Scientist: The target is the flagellar protein FliT from Burkholderiaceae.
Target sequence: MNSPLELFSYYEAIAAVTARMLNAARSDDWNQLFKLQTEYERLIDEIRPIDARVVLDEPGRQTKHDLIRRILDNDAGIRELASPRIARLSALIASDRQTRALHDMYGMKPIRN
The starting binder is a nanobody, numbered sequentially along its chain: QVQLVESGGGSVQAGGSLRLSCAASGSTFDFGIFGWFRQAPGKEREGVAALFRSRGKVYYANSVKGRFTVSLDNAKNTVYLQMNSLKPEDTALYYCAAKSKDSTPSPDLLHMDYWGQGTQVTVSA

Predicted structure:
Amino acid sequence: MNSPLELFSYYEAIAAVTARMLNAARSDDWNQLFKLQTEYERLIDEIRPIDARVVLDEPGRQTKHDLIRRILDNDAGIRELASPRIARLSALIASDRQTRALHDMYGMKPIRN
Amino acid sequence: QVQLVESGGGSVQAGGSLRLSCAASGSTFDFGIFGWFRQAPGKEREGVAALFRSRGKVYYANSVKGRFTVSLDNAKNTVYLQMNSLKPEDTALYYCAAKSKDSTPSPDLLHMDYWGQGTQVTVSA
């Protein structure tokens, strides 16, 4: 279906997903945020060809711009909440690398050299 | 338990009007999306209109835009589809459907959480 109904069902879904992502970030539910991020990316990829071929009248263009503003506002809020957690996640990744280094050292003694 | 019951179908001549009703029992505050759908004989079910409740926005299929209007009566938990300037190609079984506000967002309006049983609309030439 290549109608405005299809296009706006996608924009509304993206707006809803980003709203839920913002709520997840506010609640420190980073597992939920990561699941929703995958869905957000898929919806963006799928809407692109639909957006390219659907012709909107002026009220439709205004509605599209309002939805995009809402999506971008949600995205900005998510990014602001995530920046201190990015530092925390980087520290966790570093700790995981240290654990792997120990395993690699045990595995390297008899095998690689 | 949410139940959806359509009414208001019938037979009219081309150019006529009908108003369909979809009464929801349970709670209207649980719904994020109401949809009107139709299925003509030998065709796939198609979206006619969708009401996105959080924004109060209604979107229409191009084939009905300007002729059909969706409205909501919160006091009666009822959504209406006013169908004007009816054409023979509008002949179909019409369904209402709803999606919970708590359900995972999806652009696929054909996978709604609750469906009515349908009401027949027949438009003669």
Colleague: Everything here, the structures and the outcomes alike, is computed by a structural model; it is likely but has not been tested in the lab.

Scientist: Relative to the current lead, would R55K, Y59I and S106D together be expected to raise or lower binding?
Colleague: Lower it, most likely. In CDR2, R55 forms a salt bridge with target E12, while K55 sits against D66 instead. Y59 lies across L5, F8, E12 and T63 and hydrogen-bonds to E12; I59 keeps only greasy contacts, with P4, L5 and F8. In CDR3, D106 touches A13 as lightly as S106 did. Isoleucine has no polar group to replace the tyrosine hydroxyl, which may be part of the loss.

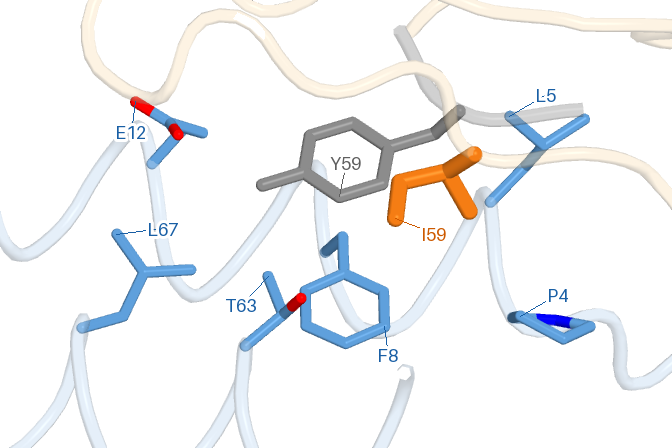
Close-up of Y59I, with the old side chain gray, the new one orange and target residues including L5, F8 and E12 blue. Each close-up shows one of several predicted models, with close polar atoms joined by dashes; the text counts only contacts that most of the models share.

Scientist: What happens to affinity for FliT when Y59E, S103T and P107I go into the same lead?
Colleague: Affinity is predicted to fall sharply, and the model can't place this design with confidence. At stake are Y59's contacts and two CDR3 features: the backbone hydrogen bond from S103 to target R20, and P107, which bonds to S9 through its backbone and rests on Y10, A13 and L43. E59 would bring a negative charge towards E12, a likely repulsion, though the three mutations can't be separated.

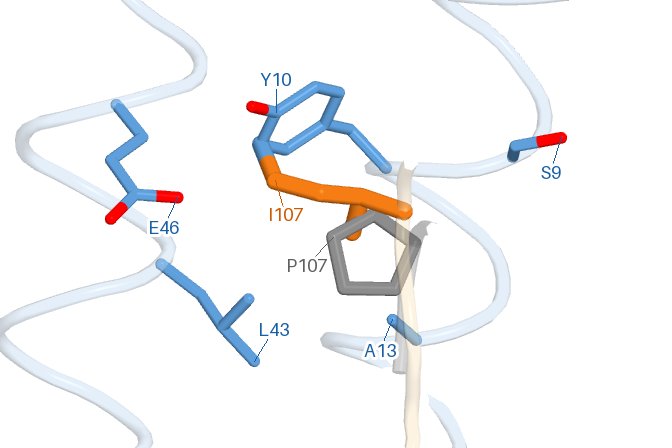
Close-up of P107I, with target residues S9, Y10, A13, L43 and E46.

Scientist: Should I expect Y59R, P105N and P107N to boost binding?
Colleague: No, expect a steep decline, again without a reliable pose. P105, in CDR3, nestles against A16, V17 and R20 on the target. Asparagine is polar, so it probably suits the A16 and V17 surface less well. Y59 and P107 change too, so the blame can't be assigned.

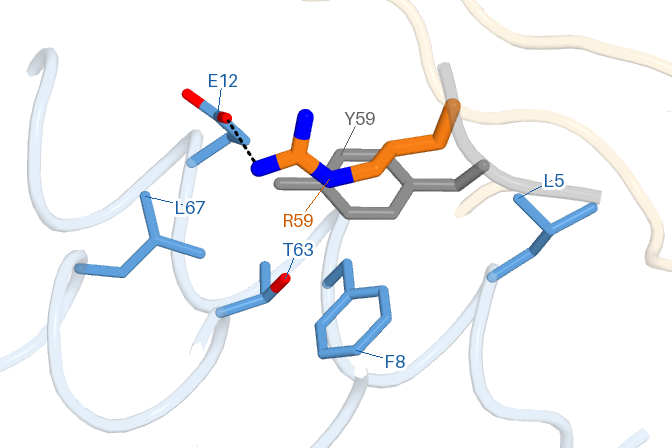
Close-up of Y59R, with target residues L5, F8, E12, T63 and L67.

Scientist: Verdict on F52G, Y59V and P105E?
Colleague: Detrimental, by a wide predicted margin, and the binding pose is uncertain. F52, in CDR2, covers S9 and E12 beside Y59. G52 has no side chain to do that, and V59 has neither ring nor hydroxyl. Together they probably strip much of the CDR2 contact, with P105 altered as well.

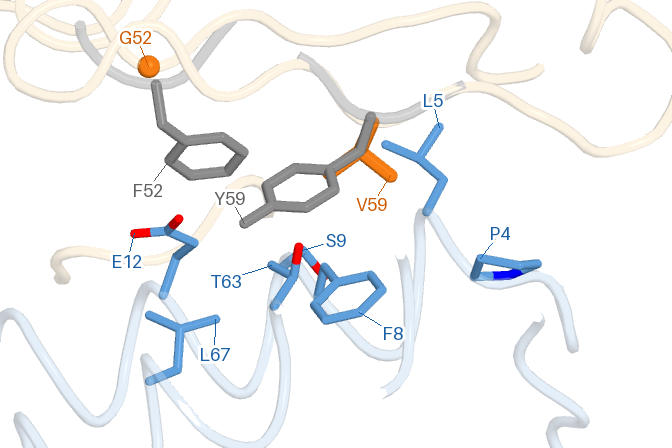
Close-up of F52G and Y59V, the variant laid onto the earlier design's pose, with target residues including F8, S9 and E12.

Scientist: Would R55S, T104E and P107G be expected to raise or lower binding?
Colleague: Raise it, most likely, so all three mutations carry forward into the current lead. S55 swaps the salt bridge with E12 for a hydrogen bond to the same residue, and no longer puts a positive charge near target R70. In CDR3, E104 lies against E39 despite their like charges. G107 keeps the backbone bond to S9 but gives up the packing on Y10, A13 and L43, while P105 gains A13. These contacts don't clearly explain the gain, and no single mutation can claim it.

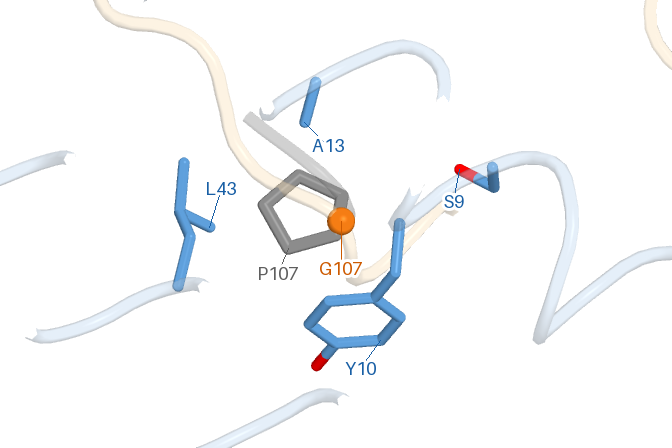
Close-up of P107G, with target residues S9, Y10, A13 and L43.

Scientist: What happens to affinity when K101Y, D102E and G107E are added to that lead?
Colleague: Affinity is expected to drop a long way. All three are in CDR3. K101 loses its backbone hydrogen bond to R20, as does the unchanged S103, and G107 loses its own to S9. E107 ends up only near R42 and E46. L109 picks up Y10 and A13, but the salt bridge from K65 to D57 disappears. The lost backbone bonds suggest that the loop no longer sits as it did.

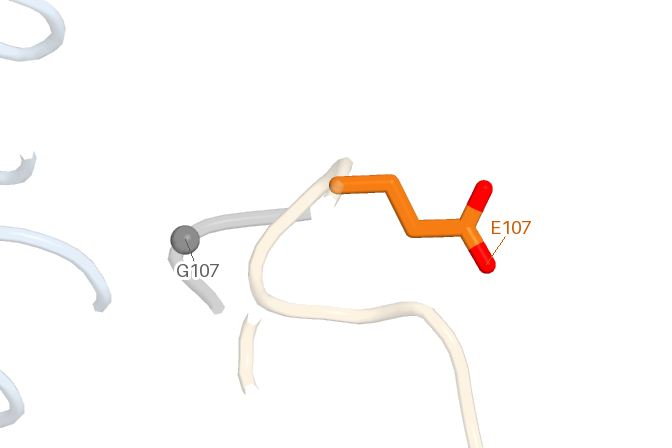
Close-up of G107E, the old binder laid onto the new pose, with no target residue close enough to be drawn.

Scientist: Should I expect Y59K, S103E and E104Y to boost binding?
Colleague: No, expect a large decline, with no dependable pose. K59 could in principle attract E12, but it lacks the aromatic ring that Y59 lays on L5 and F8, which may matter more. The two CDR3 mutations, at the S103 bond to R20 and beside E39, could contribute just as well.

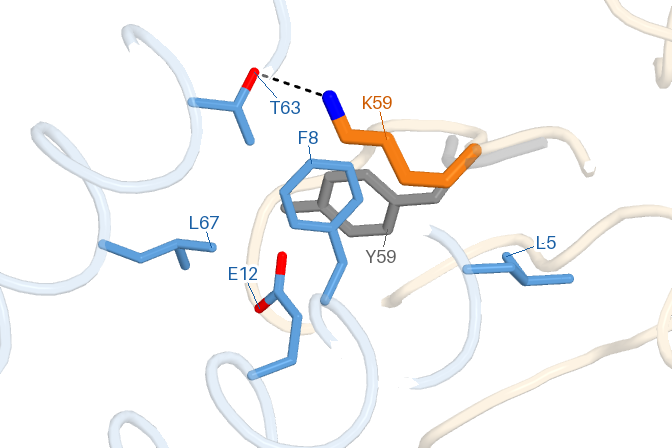
Close-up of Y59K, with target residues L5, F8, E12, T63 and L67.

Scientist: Verdict on F52I, S106R and G107N?
Colleague: Detrimental, and heavily so in the predictions; the model finds no pose it trusts. I52 stays greasy but loses the aromatic ring over S9 and E12. S106 only grazes S9 and A13, and G107 offers its backbone to S9. Since the side chain at 107 isn't what makes that bond, the contacts alone don't say which mutation hurts.

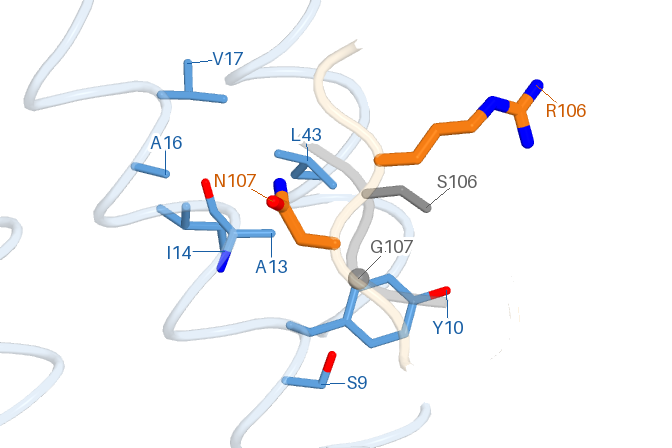
Close-up of S106R and G107N, the variant laid onto the earlier design's pose, with target residues including S9, A13 and L43.

Scientist: Would A50M, F52R and D102R be expected to raise or lower binding?
Colleague: Lower it, most likely. In CDR2, M50 gains contact with S9 and E12, and R52 forms a salt bridge with E12. But R52 also brings its positive charge close to R70, a probable cost. S55 loses its hydrogen bond to E12, and L109 its contact with S9. R102, in CDR3, still just brushes R20.

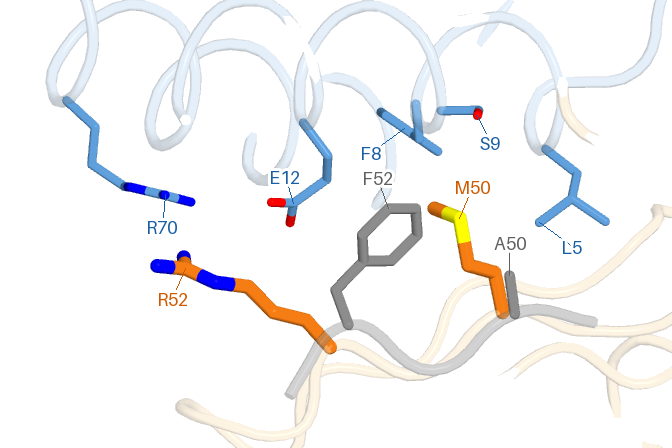
Close-up of A50M and F52R, with target residues L5, F8, S9, E12 and R70.

Scientist: What happens to affinity with F52P, K101R and L109A?
Colleague: Affinity is predicted to fall steeply, and the binder shifts on the target. P52 touches F8 rather than S9 and E12. In CDR3, A109 keeps L5 but not S9, the backbone bonds from 101 and S103 to R20 are gone, and P105 leaves A16 and V17. Alanine is smaller than leucine, so some greasy contact is probably lost there, but the shift blurs each mutation's share.

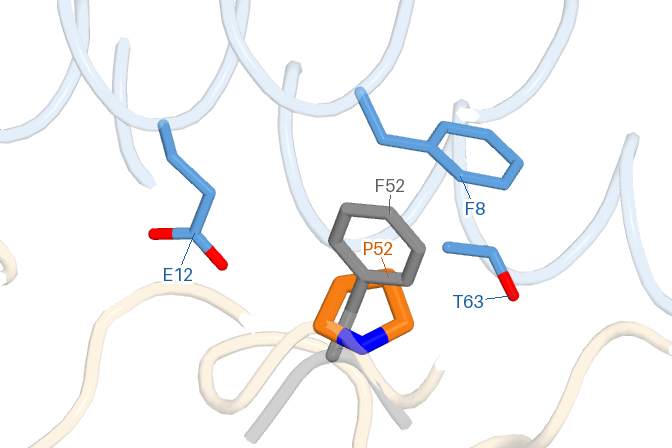
Close-up of F52P, the old binder laid onto the new pose, with target residues F8, E12 and T63.

Scientist: Should I expect Y59Q, P105T and G107S to boost binding?
Colleague: No, expect a marked decline, and the pose can't be relied on. Q59 is polar but not aromatic, so it probably makes a poorer partner for L5 and F8. P105, now on A13, A16, V17 and R20, and G107, bonded to S9, change at the same time.

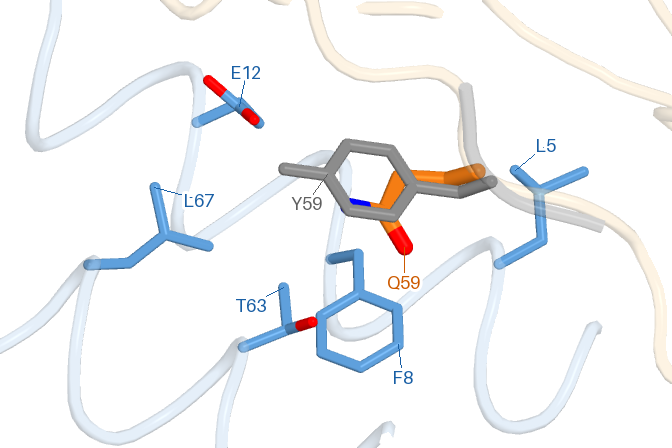
Close-up of Y59Q, with target residues L5, F8, E12, T63 and L67.

Scientist: Verdict on S55H, Y59S and S106R?
Colleague: Detrimental, according to the model. H55 keeps the hydrogen bond to E12 and adds contact with L67. S59 still reaches L5 and F8 but loses both T63 and its bond to E12. R106 lies near R42, where two positive charges likely repel. New contacts from F52 to L5 and F8, and from S54 to E12, don't make up the difference.

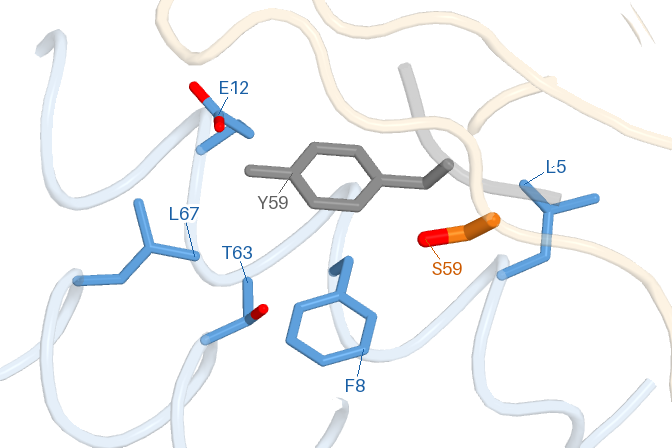
Close-up of Y59S, with target residues L5, F8, E12, T63 and L67.

Scientist: Would F52V, Y59F and G107R be expected to raise or lower binding?
Colleague: Lower it, most likely by a lot, with the pose left unresolved. F59 keeps the ring but drops the hydroxyl that bonds to E12, so the ring alone may not be enough. V52 is smaller than phenylalanine, and R107 puts a bulky charge where glycine sat, so the cause stays open.

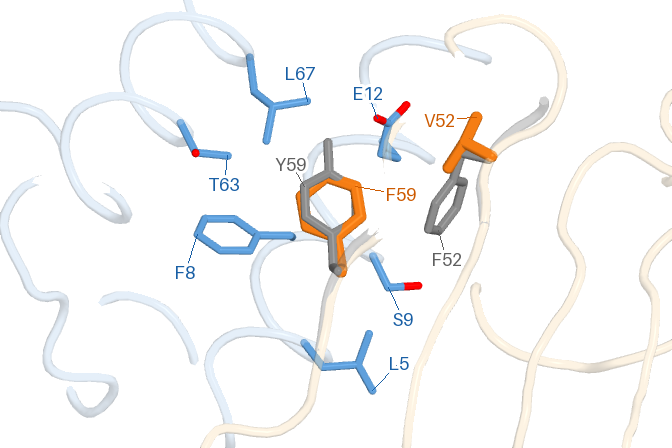
Close-up of F52V and Y59F, the variant laid onto the earlier design's pose, with target residues including F8, S9 and E12.

Scientist: What happens to affinity with D30S, S103N and P105L?
Colleague: Affinity is predicted to hold about steady, so the lead stays as it is. Position 30, in CDR1, makes no lasting contact either way. N103 loses the backbone bond to R20. L105 leaves A13 but stays on A16, V17 and R20, and its backbone bonds to R42. E104 now pairs with R20 instead of crowding E39. Gains and losses seem to balance, perhaps because leucine is still greasy.

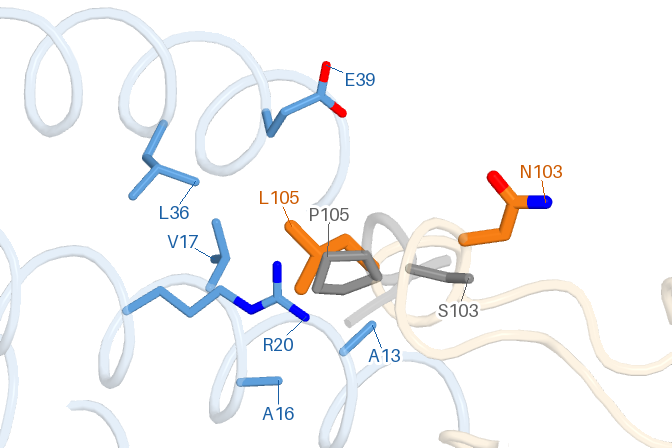
Close-up of S103N and P105L, with target residues A13, A16, V17, R20, L36 and E39.

Scientist: Should I expect F52L, Y59R and P105W to boost binding?
Colleague: No, expect a severe decline, with no clear pose. L52 and R59 both remove aromatic rings from the CDR2 contact with S9, E12, L5 and F8. W105 is greasy but much larger than proline, and may not fit against A13, A16 and V17.

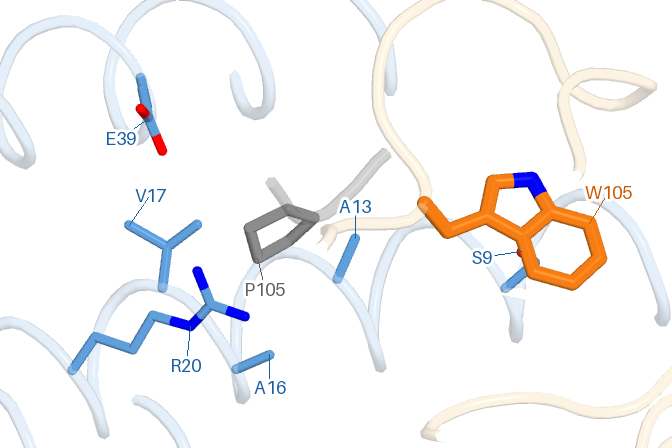
Close-up of P105W, the variant laid onto the earlier design's pose, with target residues including A16, V17 and R20.

Scientist: Verdict on F52K, Y59F and P105M?
Colleague: Detrimental, with a large predicted loss and no settled pose. K52 replaces a ring with a flexible charged chain, and F59 again lacks the hydroxyl for E12. M105 is greasy, so polarity doesn't explain any trouble there. The mutations can't be untangled.

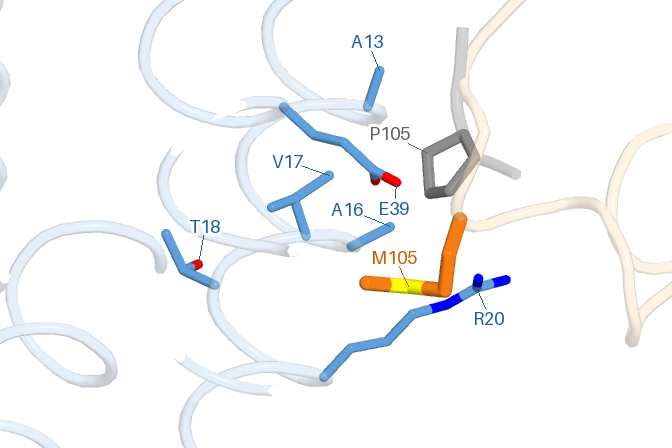
Close-up of P105M, the variant laid onto the earlier design's pose, with target residues including A16, V17 and R20.

Scientist: Would Y59S, S106K and D108A be expected to raise or lower binding?
Colleague: Lower it, most likely by a wide margin, and the model can't settle on a pose. S59 is too small to cover what Y59 covers, a likely cost. S106 and D108, both in CDR3, make only glancing contact, with S9 and A13 and with Y10 respectively.

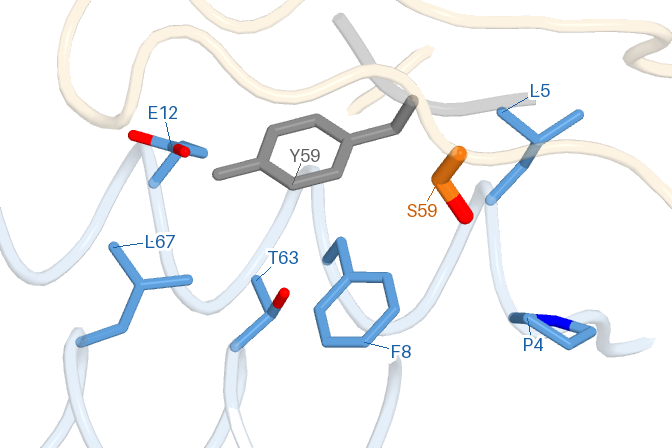
Close-up of Y59S, with target residues including L5, F8, E12 and T63.

Scientist: What happens to affinity with F29S, K57R and S106V?
Colleague: Affinity is predicted to rise, and all three mutations carry forward. K57, in CDR2, merely grazes E12; R57 rests on T63 and forms a salt bridge with D66. That new pairing of opposite charges is the likeliest reason. V106 adds a light touch on L43, and position 29, in CDR1, has no steady contact before or after.

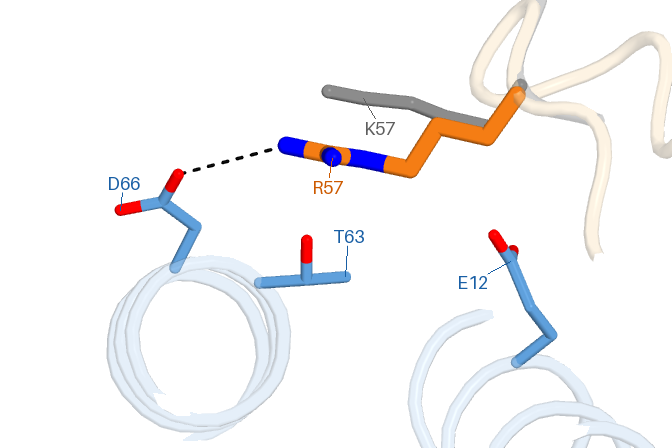
Close-up of K57R, with target residues E12, T63 and D66.

Scientist: Which design finishes as the best?
Colleague: This last one, with R55S, T104E and P107G from the earlier gain plus F29S, K57R and S106V. It is predicted to bind better than the start, in a confident pose.
Final sequence: QVQLVESGGGSVQAGGSLRLSCAASGSTSDFGIFGWFRQAPGKEREGVAALFRSSGRVYYANSVKGRFTVSLDNAKNTVYLQMNSLKPEDTALYYCAAKSKDSEPVGDLLHMDYWGQGTQVTVSA

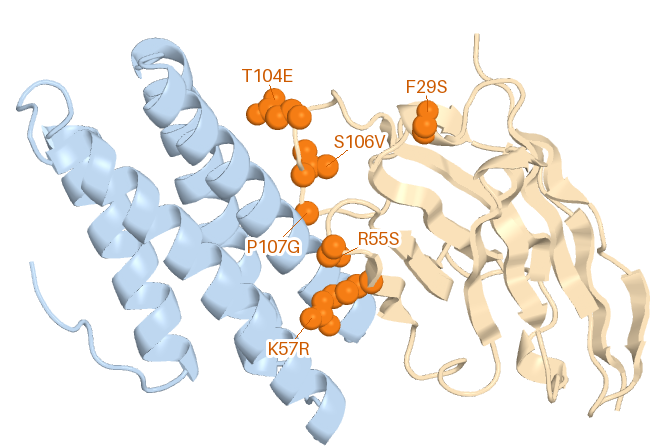
The whole final complex, target pale blue and binder pale orange, with the side chains that differ from the start as orange spheres.

Scientist: So what does this target want from a binder?
Colleague: The predictions favor a tyrosine at 59, for its ring on L5 and F8 and its hydrogen bond to E12. Every design that replaces it is predicted to do worse, phenylalanine included, though always with other mutations alongside. F52 looks similar: no design that changes it is predicted to gain, so keep the aromatic ring over S9 and E12.

The target's acidic residues seem to reward matched partners: R57 for D66, K65 for D57, and a small hydrogen-bonding serine at 55 for E12. Avoid placing extra positive charge near R70 or R42.

In CDR3, keep a compact greasy residue at 105 against A16 and V17. Proline serves well and leucine seems tolerated, while polar, acidic or bulkier choices appear only in designs predicted to fall. Glycine at 107 is favored, with its backbone bonded to S9; every larger residue tried there after it sits in a design predicted to do worse. Leucine at 109 is worth keeping for L5 and S9, on the evidence of one mixed design. The backbone bond from 103 to R20 seems less critical, since one design loses it and is still predicted to hold steady.